# Reading a nanobody interface on a response regulator domain

The target is a response regulatory domain-containing protein from Candidatus Omnitrophota, and the sequence used here may be just one domain of it.

Target sequence: MMPMMDQEEGGGSKIKSILIIDDEKDILDSLSGYLERNGYDVEAADNGAEGLRLVRDRRPDLVILDLMLPDIDGSDIAARLLEDPLTSRIPIIFLTSIVRKSEQLKPRRVTKRCVVAKPCSPAEILGRVRSIIGPPRVS

The binder is a nanobody of 117 residues, starting from this sequence: QVQLVESGGGLVQSGDSLRLSCTASGRLSRILTMGWYRQAPGKRRELVADIELQGFTDYADSVKGRFTISRDNTKDTVYLQMNSLKPEDTAVYYCNAVYLSNLEEYWGKGTQVTVSS

Predicted complex (target, then binder):
Amino acid sequence: MMPMMDQEEGGGSKIKSILIIDDEKDILDSLSGYLERNGYDVEAADNGAEGLRLVRDRRPDLVILDLMLPDIDGSDIAARLLEDPLTSRIPIIFLTSIVRKSEQLKPRRVTKRCVVAKPCSPAEILGRVRSIIGPPRVS
Amino acid sequence: QVQLVESGGGLVQSGDSLRLSCTASGRLSRILTMGWYRQAPGKRRELVADIELQGFTDYADSVKGRFTISRDNTKDTVYLQMNSLKPEDTAVYYCNAVYLSNLEEYWGKGTQVTVSS
Repeated sequence: MMPMMDQEEGGGSKIKSILIIDDEKDILDSLSGYLERNGYDVEAADNGAEGLRLVRDRRPDLVILDLMLPDIDGSDIAARLLEDPLTSRIPIIFLTSIVRKSEQLKPRRVTKRCVVAKPCSPAEILGRVRSIIGPPRVS
Repeated sequence: QVQLVESGGGLVQSGDSLRLSCTASGRLSRILTMGWYRQAPGKRRELVADIELQGFTDYADSVKGRFTISRDNTKDTVYLQMNSLKPEDTAVYYCNAVYLSNLEEYWGKGTQVTVSS
């Protein structure tokens, strides 16, 4: 689903933007750098409250959201974004360590598009990003 | 404790329609995905359709174009509209939910759908 934009005129392309919400600095640094090198405009927040503020202010094309944040449960953030008409259409990729914590939780393809287990490679994240919002240029 | 209650199953003729409902005891906005699985006698349980938090859907190839899944967060309910039913759709249909906060999976008790030729 394409982001809602006023107009796409002129021939130049808008760069698609991503907000990453994760309190783990190493993940923020590595993932931001990787996605930027692959052409996306990336911002990071290290807590839920700042994340919510930035989603509303920036209206990114995609949110990458860690479910385990220090201040607000990631599922609460998702619910708030879904309930607000200004943010409800912004797709979310969820990062989770649950699959890492239990090898008995074999991958069910029920959540295949929007959930990525930690630890994850930046290349795996990029694949999901491209699947959901396409290449970094608005088509 | 999470409970999922299915309704809407029954006996119908080939070509008929049915609508299944699944109501969650908790808030649907906390559920990452909800969906329907089915199990025919002697077969293993298979995914029929699922819908995730923001409305993205996935369908088994065998039901694409005939079945539609939808969610109504105000009623904490997911629906499966089943059109152009065939005898091979005969199965017990189970509601399934995966909660976002813990990725735990919950199952309903199932509702029988029987399609006669």

The site includes a helical stretch of the target from S75 to E83, the strand residues I92, F94 and V115, and a charged run of helix and loop from K101 to C114. The nanobody meets it with its three binding loops, CDR1, CDR2 and CDR3. Numbering is sequential along each chain and follows no antibody scheme.

All structures and outcomes here are computed: they are plausible predictions, unverified by experiment. Each mutant makes one edit to the running best, initially the starting design, and is compared with it.

## 1. Q54Y

What happens when the binder's Q54, in CDR2, becomes tyrosine?

Prediction: Q54Y is disfavored by the calculation. Glutamine rests against the target's L82, P91 and I92 and hydrogen-bonds to the backbone of I90 and I92. Tyrosine keeps everything but the I90 bond, and the nanobody shifts, bringing its Y37 against target R109 and its F56 against target I132. The lost bond and the shift may cost more than those contacts return.

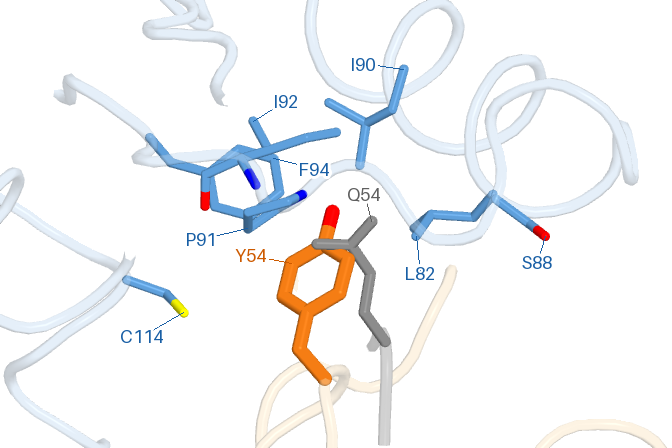
Q54Y near target L82, I90, P91 and I92, with the old side chain gray, the new one orange and target residues blue. Each close-up shows one of several predicted models, with close polar atoms joined by dashes; only those that persist from model to model count as bonds in the text.

## 2. L100N

Can asparagine, similar in size but polar, replace the binder's L100 in CDR3?

Prediction: This edit is predicted to diminish binding sharply. Leucine nestles against the target's L67, S75 and F94, and with asparagine the nanobody cannot be placed reliably. A largely hydrophobic patch probably offers an amide little in exchange for the water it gives up.

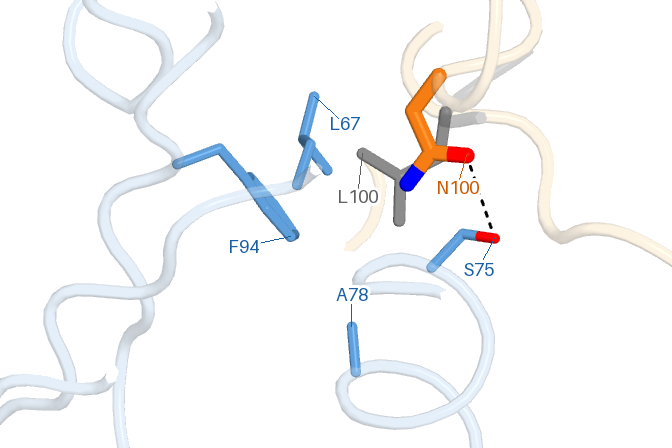
L100N beside target L67, S75, A78 and F94.

## 3. L100D

How does a negative charge fare at the same position?

Prediction: The calculation strongly disfavors L100D. Again, no dependable arrangement of the complex emerges. Target L67, S75 and F94 supply no positive charge, so burying a carboxylate in leucine's place is likely to be costly.

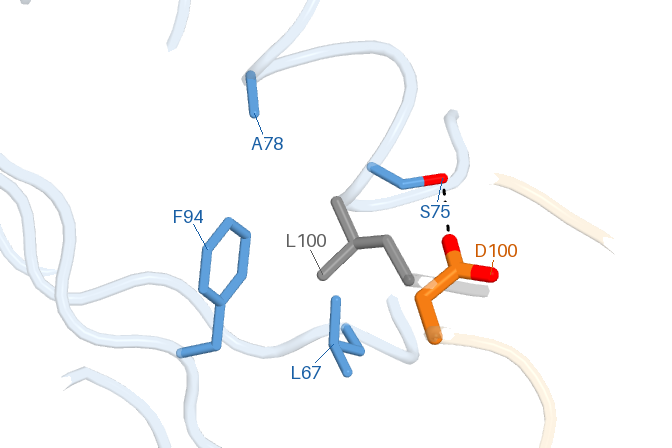
L100D with target L67, S75, A78 and F94.

## 4. L32T

What if the binder's L32, in CDR1, shrinks to threonine?

Prediction: L32T leaves predicted binding about the same. Leucine lies against target F94 and V115, whereas threonine only grazes V115. Meanwhile binder Y37 gains packing and a hydrogen bond with target R109, and binder E52 bonds to the backbone of target R113. These gains may offset the lost packing. The starting design remains the running best.

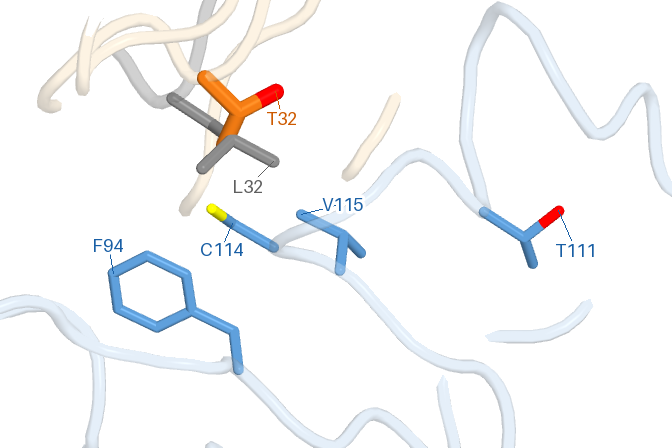
L32T near target F94 and V115.

## 5. L100Y

Does a large aromatic side chain suit position 100 of CDR3?

Prediction: L100Y is expected to diminish binding, though less severely than asparagine or aspartate. The model is again unsure where the nanobody sits. Tyrosine's ring may retain some of the hydrophobic character that suits target L67 and F94, while being too bulky for the space leucine fills.

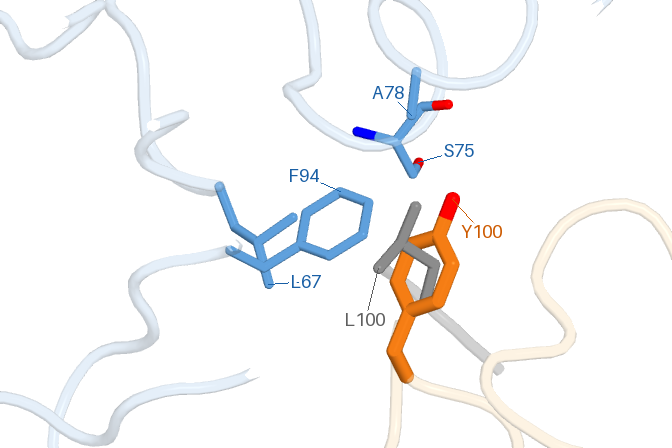
L100Y alongside target L67, S75, A78 and F94.

## 6. L103N

Further along CDR3, what does asparagine do in place of the binder's L103?

Prediction: The calculation disfavors L103N. Leucine leans on the target's I98. Asparagine instead touches target V99 and hydrogen-bonds to the backbone of S97, while the nanobody moves and its E52 meets target K112. A hydrogen bond at this edge seems a poor trade for the hydrophobic contact and the original placement.

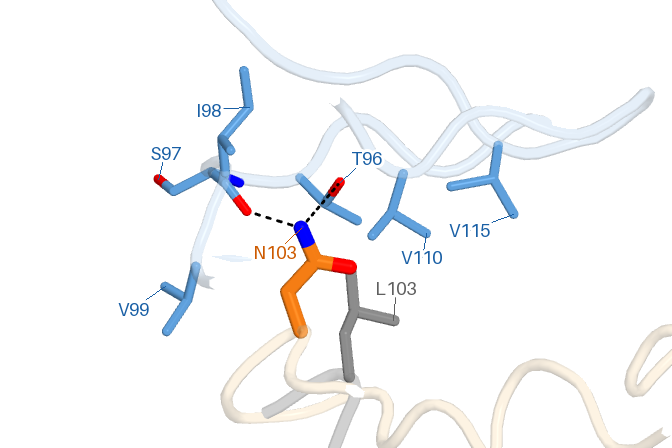
L103N near target S97, I98 and V99.

## 7. L32I

Does it matter if the binder's L32 becomes its isomer, isoleucine?

Prediction: L32I is predicted to diminish binding. Isoleucine keeps the contacts with target F94 and V115 and even adds C114, so the contacts do not explain the result. Branching near the backbone is not a sufficient explanation either, since threonine shares that feature and is tolerated.

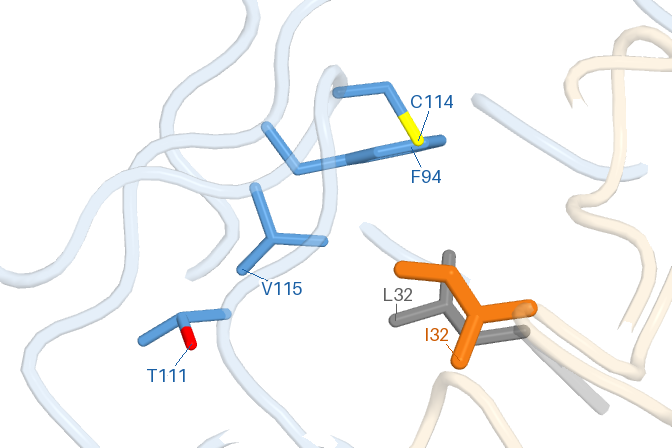
L32I with target F94, C114 and V115.

## 8. Q54T

Can a shorter polar residue, threonine, stand in for the binder's Q54?

Prediction: Q54T is disfavored by the calculation. Threonine still touches target P91 and I92, but loses L82 and the backbone bonds to I90 and I92. The nanobody shifts, and its R30 gains a hydrogen bond to target S75. Threonine is probably too short to make glutamine's bonds and too small to compensate with packing.

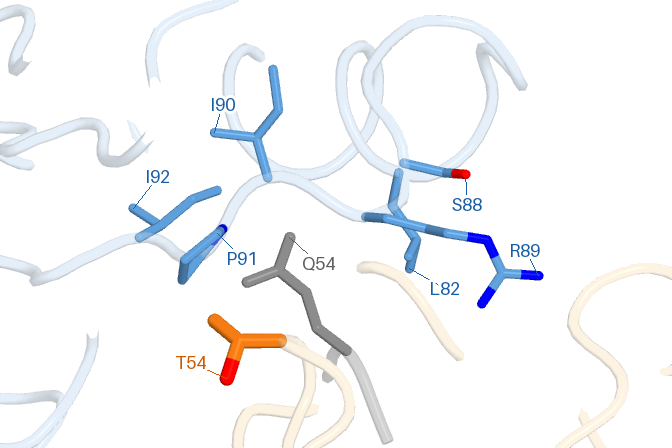
Q54T beside target L82, I90, P91 and I92.

## 9. L53M

What follows when the binder's L53, in CDR2, becomes methionine?

Prediction: L53M is predicted to boost binding. Leucine touches only the target's L82, while methionine reaches F94 as well. Binder S29 also settles against target A79. The longer, more flexible side chain probably covers this hydrophobic surface more fully. L53M is carried forward as the running best.

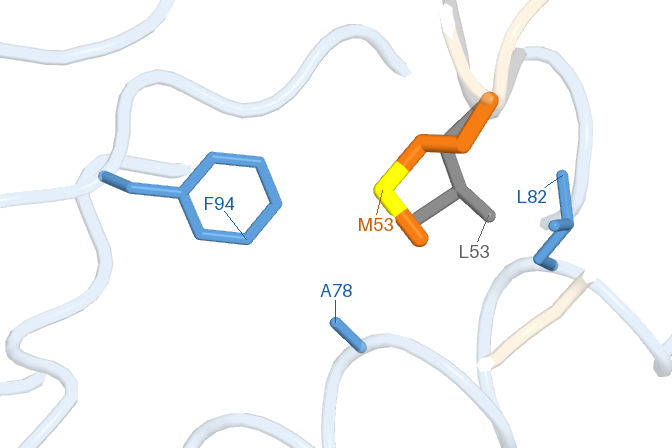
L53M near target A78, L82 and F94.

## 10. E52N

Next door in CDR2, how does asparagine compare with the binder's E52?

Prediction: The calculation favors E52N. Glutamate rests on target V110, whereas asparagine hydrogen-bonds to its backbone. Binder T33 trades its hydrogen bond with target R108 for bonding and packing with T111. Binder L103 gains target K101, and binder E105 loses a salt bridge to target R100.

An amide can donate a hydrogen bond, which a carboxylate cannot, and this may suit the target backbone, though the surrounding rearrangement could also contribute. The running best now carries L53M and E52N.

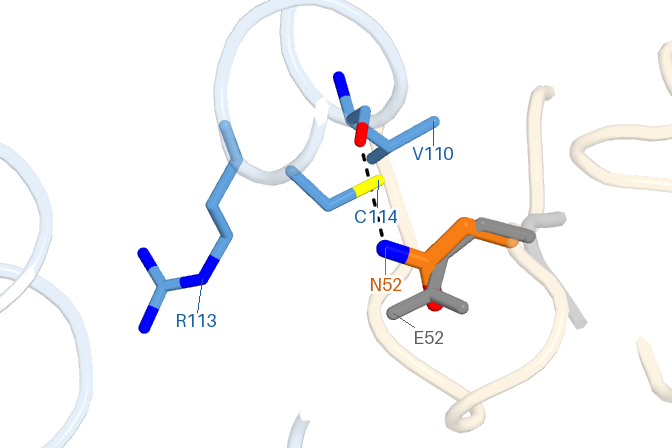
E52N with target V110, R113 and C114.

## 11. R30D

What does reversing the charge of the binder's R30, in CDR1, do?

Prediction: Binding is expected to diminish with R30D. Arginine lies against target D76 and A79 and forms a salt bridge with D76. Aspartate makes no lasting contact, probably because it is shorter and shares the charge of D76.

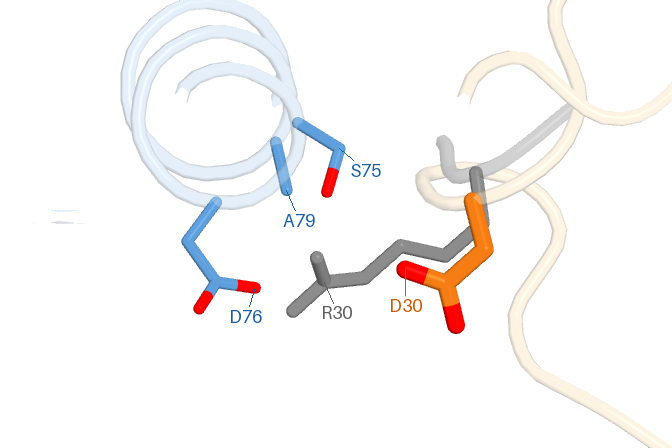
R30D near target S75, D76 and A79.

## 12. T57P

How does proline fare in place of the binder's T57, at the end of CDR2?

Prediction: T57P is strongly disfavored by the calculation. Both residues merely brush target V110, so the direct contact explains little. Elsewhere, binder S29 loses its packing and hydrogen bond with target E83, and binder D58 loses its salt bridge to target R109. Proline restricts the backbone and lacks an amide hydrogen, so it may distort the segment that positions D58.

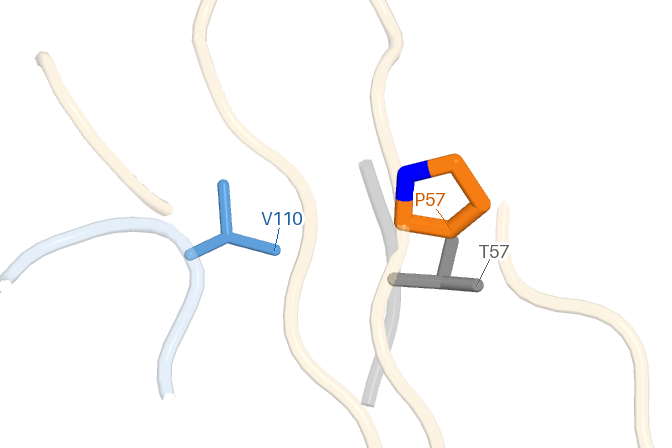
T57P beside target V110.

## 13. F56W

What if the binder's F56, in CDR2, grows into tryptophan?

Prediction: F56W is predicted to boost binding. In the running best, phenylalanine touches only target V110, while tryptophan spans V110, C114 and I132. Binder N52 gains a hydrogen bond to target T111, although binder Q54 slips off target P91. The broader ring system probably fills this hydrophobic area better. F56W joins L53M and E52N in the running best.

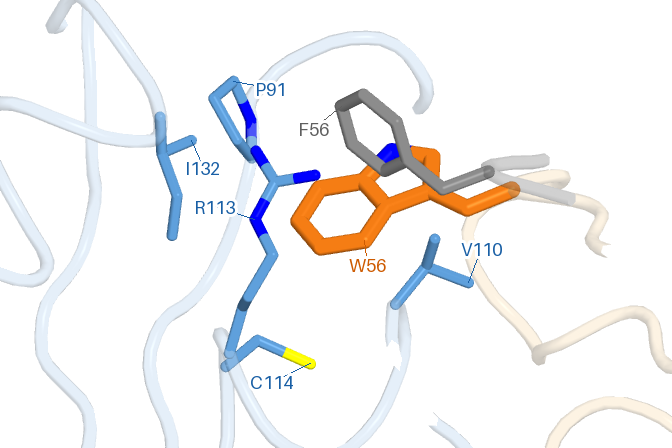
F56W with target V110, C114 and I132.

## 14. W56L

Would leucine, also hydrophobic, serve at position 56?

Prediction: The calculation disfavors W56L by a wide margin. Leucine keeps target V110 and touches R113, but gives up C114 and I132. Binder D58 gains packing with target R109, while binder S29 loses packing with target E83. With tryptophan ahead of both phenylalanine and leucine, the position appears to reward a large, flat side chain.

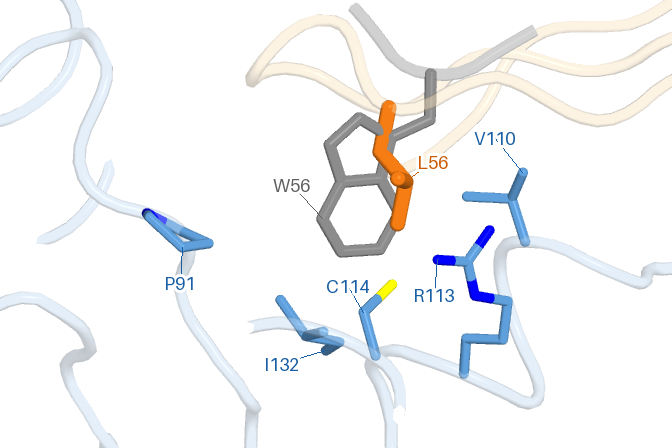
W56L near target V110, R113, C114 and I132.

## 15. Y99R

What comes of replacing the binder's Y99, in CDR3, with arginine?

Prediction: Y99R is expected to diminish binding. Neither residue touches the target consistently, so any effect is presumably indirect. Binder S29 loses its hold on target A79 and E83, while binder R30 gains target S75 and binder D50 gains packing and a backbone bond with target V110. Tyrosine may help support the loops, but that is uncertain.

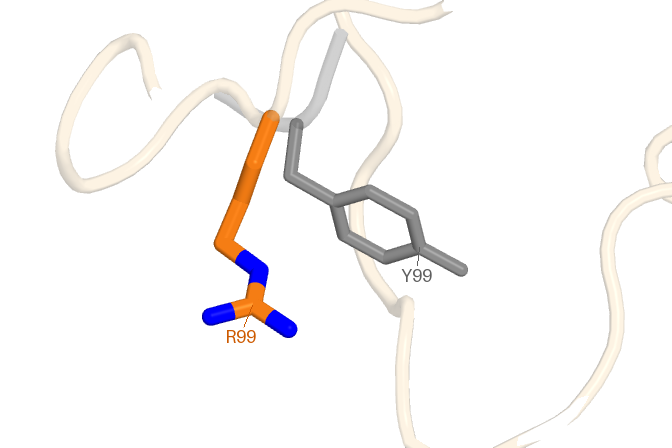
Y99R, with no target residue close enough to be drawn.

## 16. Q54F

How does phenylalanine do in place of the binder's Q54, now that its neighbors have changed?

Prediction: The calculation rates Q54F about level with the running best. Glutamine here touches target I92 and bonds to its backbone. Phenylalanine gives up the bond but spreads across target L82, P91, I92, F94 and C114, and binder W56 gains target P91. Broad packing apparently compensates for the bond. Tyrosine was tried with different neighbors, so its poorer result cannot be pinned on its hydroxyl. The running best keeps Q54.

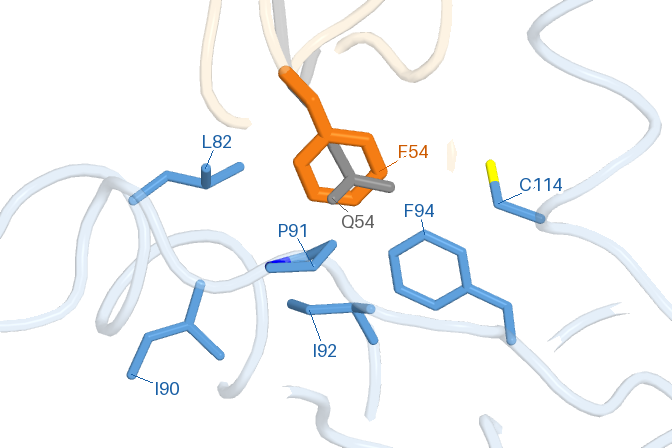
Q54F among target L82, P91, I92, F94 and C114.

## 17. S101N

What happens when the binder's S101, in CDR3, becomes asparagine?

Prediction: S101N is predicted to diminish binding. Serine only skims target S75 and I98, whereas asparagine hydrogen-bonds to target D73. Binder R30, W56 and D58 gain contacts with target S75, R113 and R109 respectively, but binder S29 loses target A79 and E83. That loss, also seen with Y99R, may outweigh the new bond.

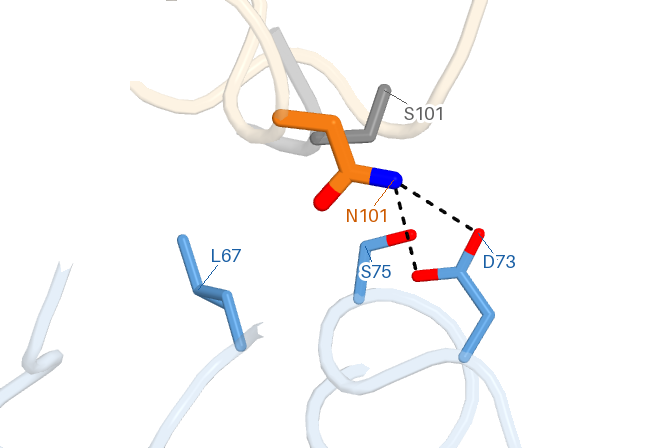
S101N near target L67, D73 and S75.

## 18. T33K

How does lysine compare with the binder's T33, in CDR1?

Prediction: The calculation heavily disfavors T33K. Threonine fits against target R108 and T111 and hydrogen-bonds to T111. With lysine, no trustworthy placement is found. A long, positive side chain would probably crowd this spot and be repelled by R108.

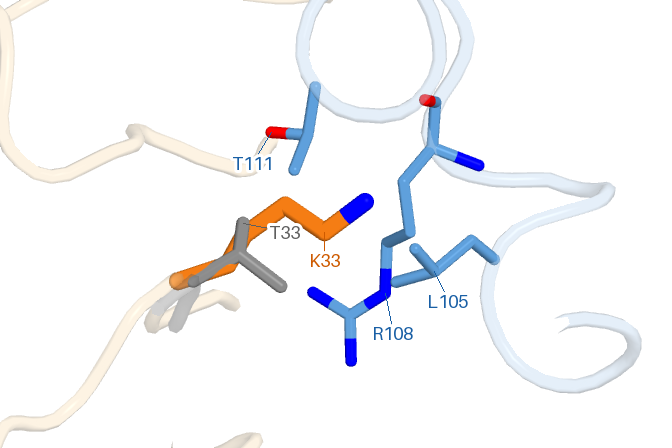
T33K laid onto the earlier design's pose, near target L105, R108 and T111.

## What this target wants from a binder

The overall best design carries E52N, L53M and F56W, all in CDR2. The calculation favors it far above the starting design and models its interface with confidence.

Final sequence: QVQLVESGGGLVQSGDSLRLSCTASGRLSRILTMGWYRQAPGKRRELVADINMQGWTDYADSVKGRFTISRDNTKDTVYLQMNSLKPEDTAVYYCNAVYLSNLEEYWGKGTQVTVSS

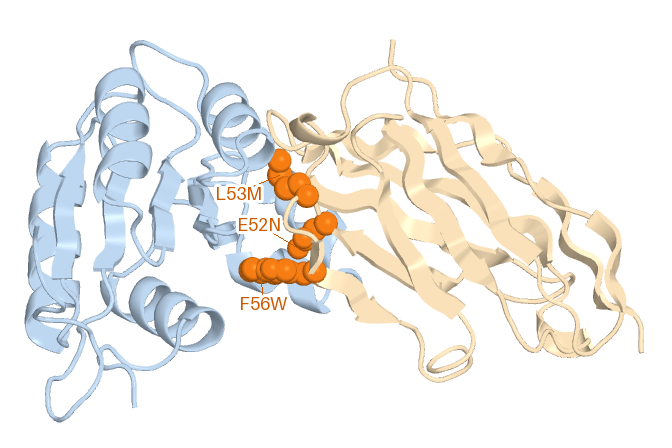
The whole final complex, with the target pale blue, the binder pale orange and the side chains that differ from the start as orange spheres.

The predictions favor a hydrophobic center around the target's F94, approached by binder L100, M53 and L32. Position 100 does best with leucine, position 53 with methionine's reach, and position 32 tolerates threonine but not isoleucine. Binder position 56 favors tryptophan across target V110, C114 and I132, and position 103 prefers leucine to asparagine.

Around that center, the predictions favor compact polar residues, binder T33 and N52, bonding to target T111. Binder position 54 accepts either glutamine, bonded to the backbone of target I92, or a broadly packed phenylalanine. Charges pair up at the rim, with binder R30 against target D76, and binder D50, D58 and E104 against target R108, R109 and K101, although of these only R30 is tested by an edit.

The predictions argue against polar or bulky replacements for binder L100, a negative charge at 30, lysine at 33, leucine at 56 and proline at 57. They also favor keeping binder Y99 and S101, whose tested replacements pull binder S29 away from target E83. An added contact is promising only if the rest of the interface holds up.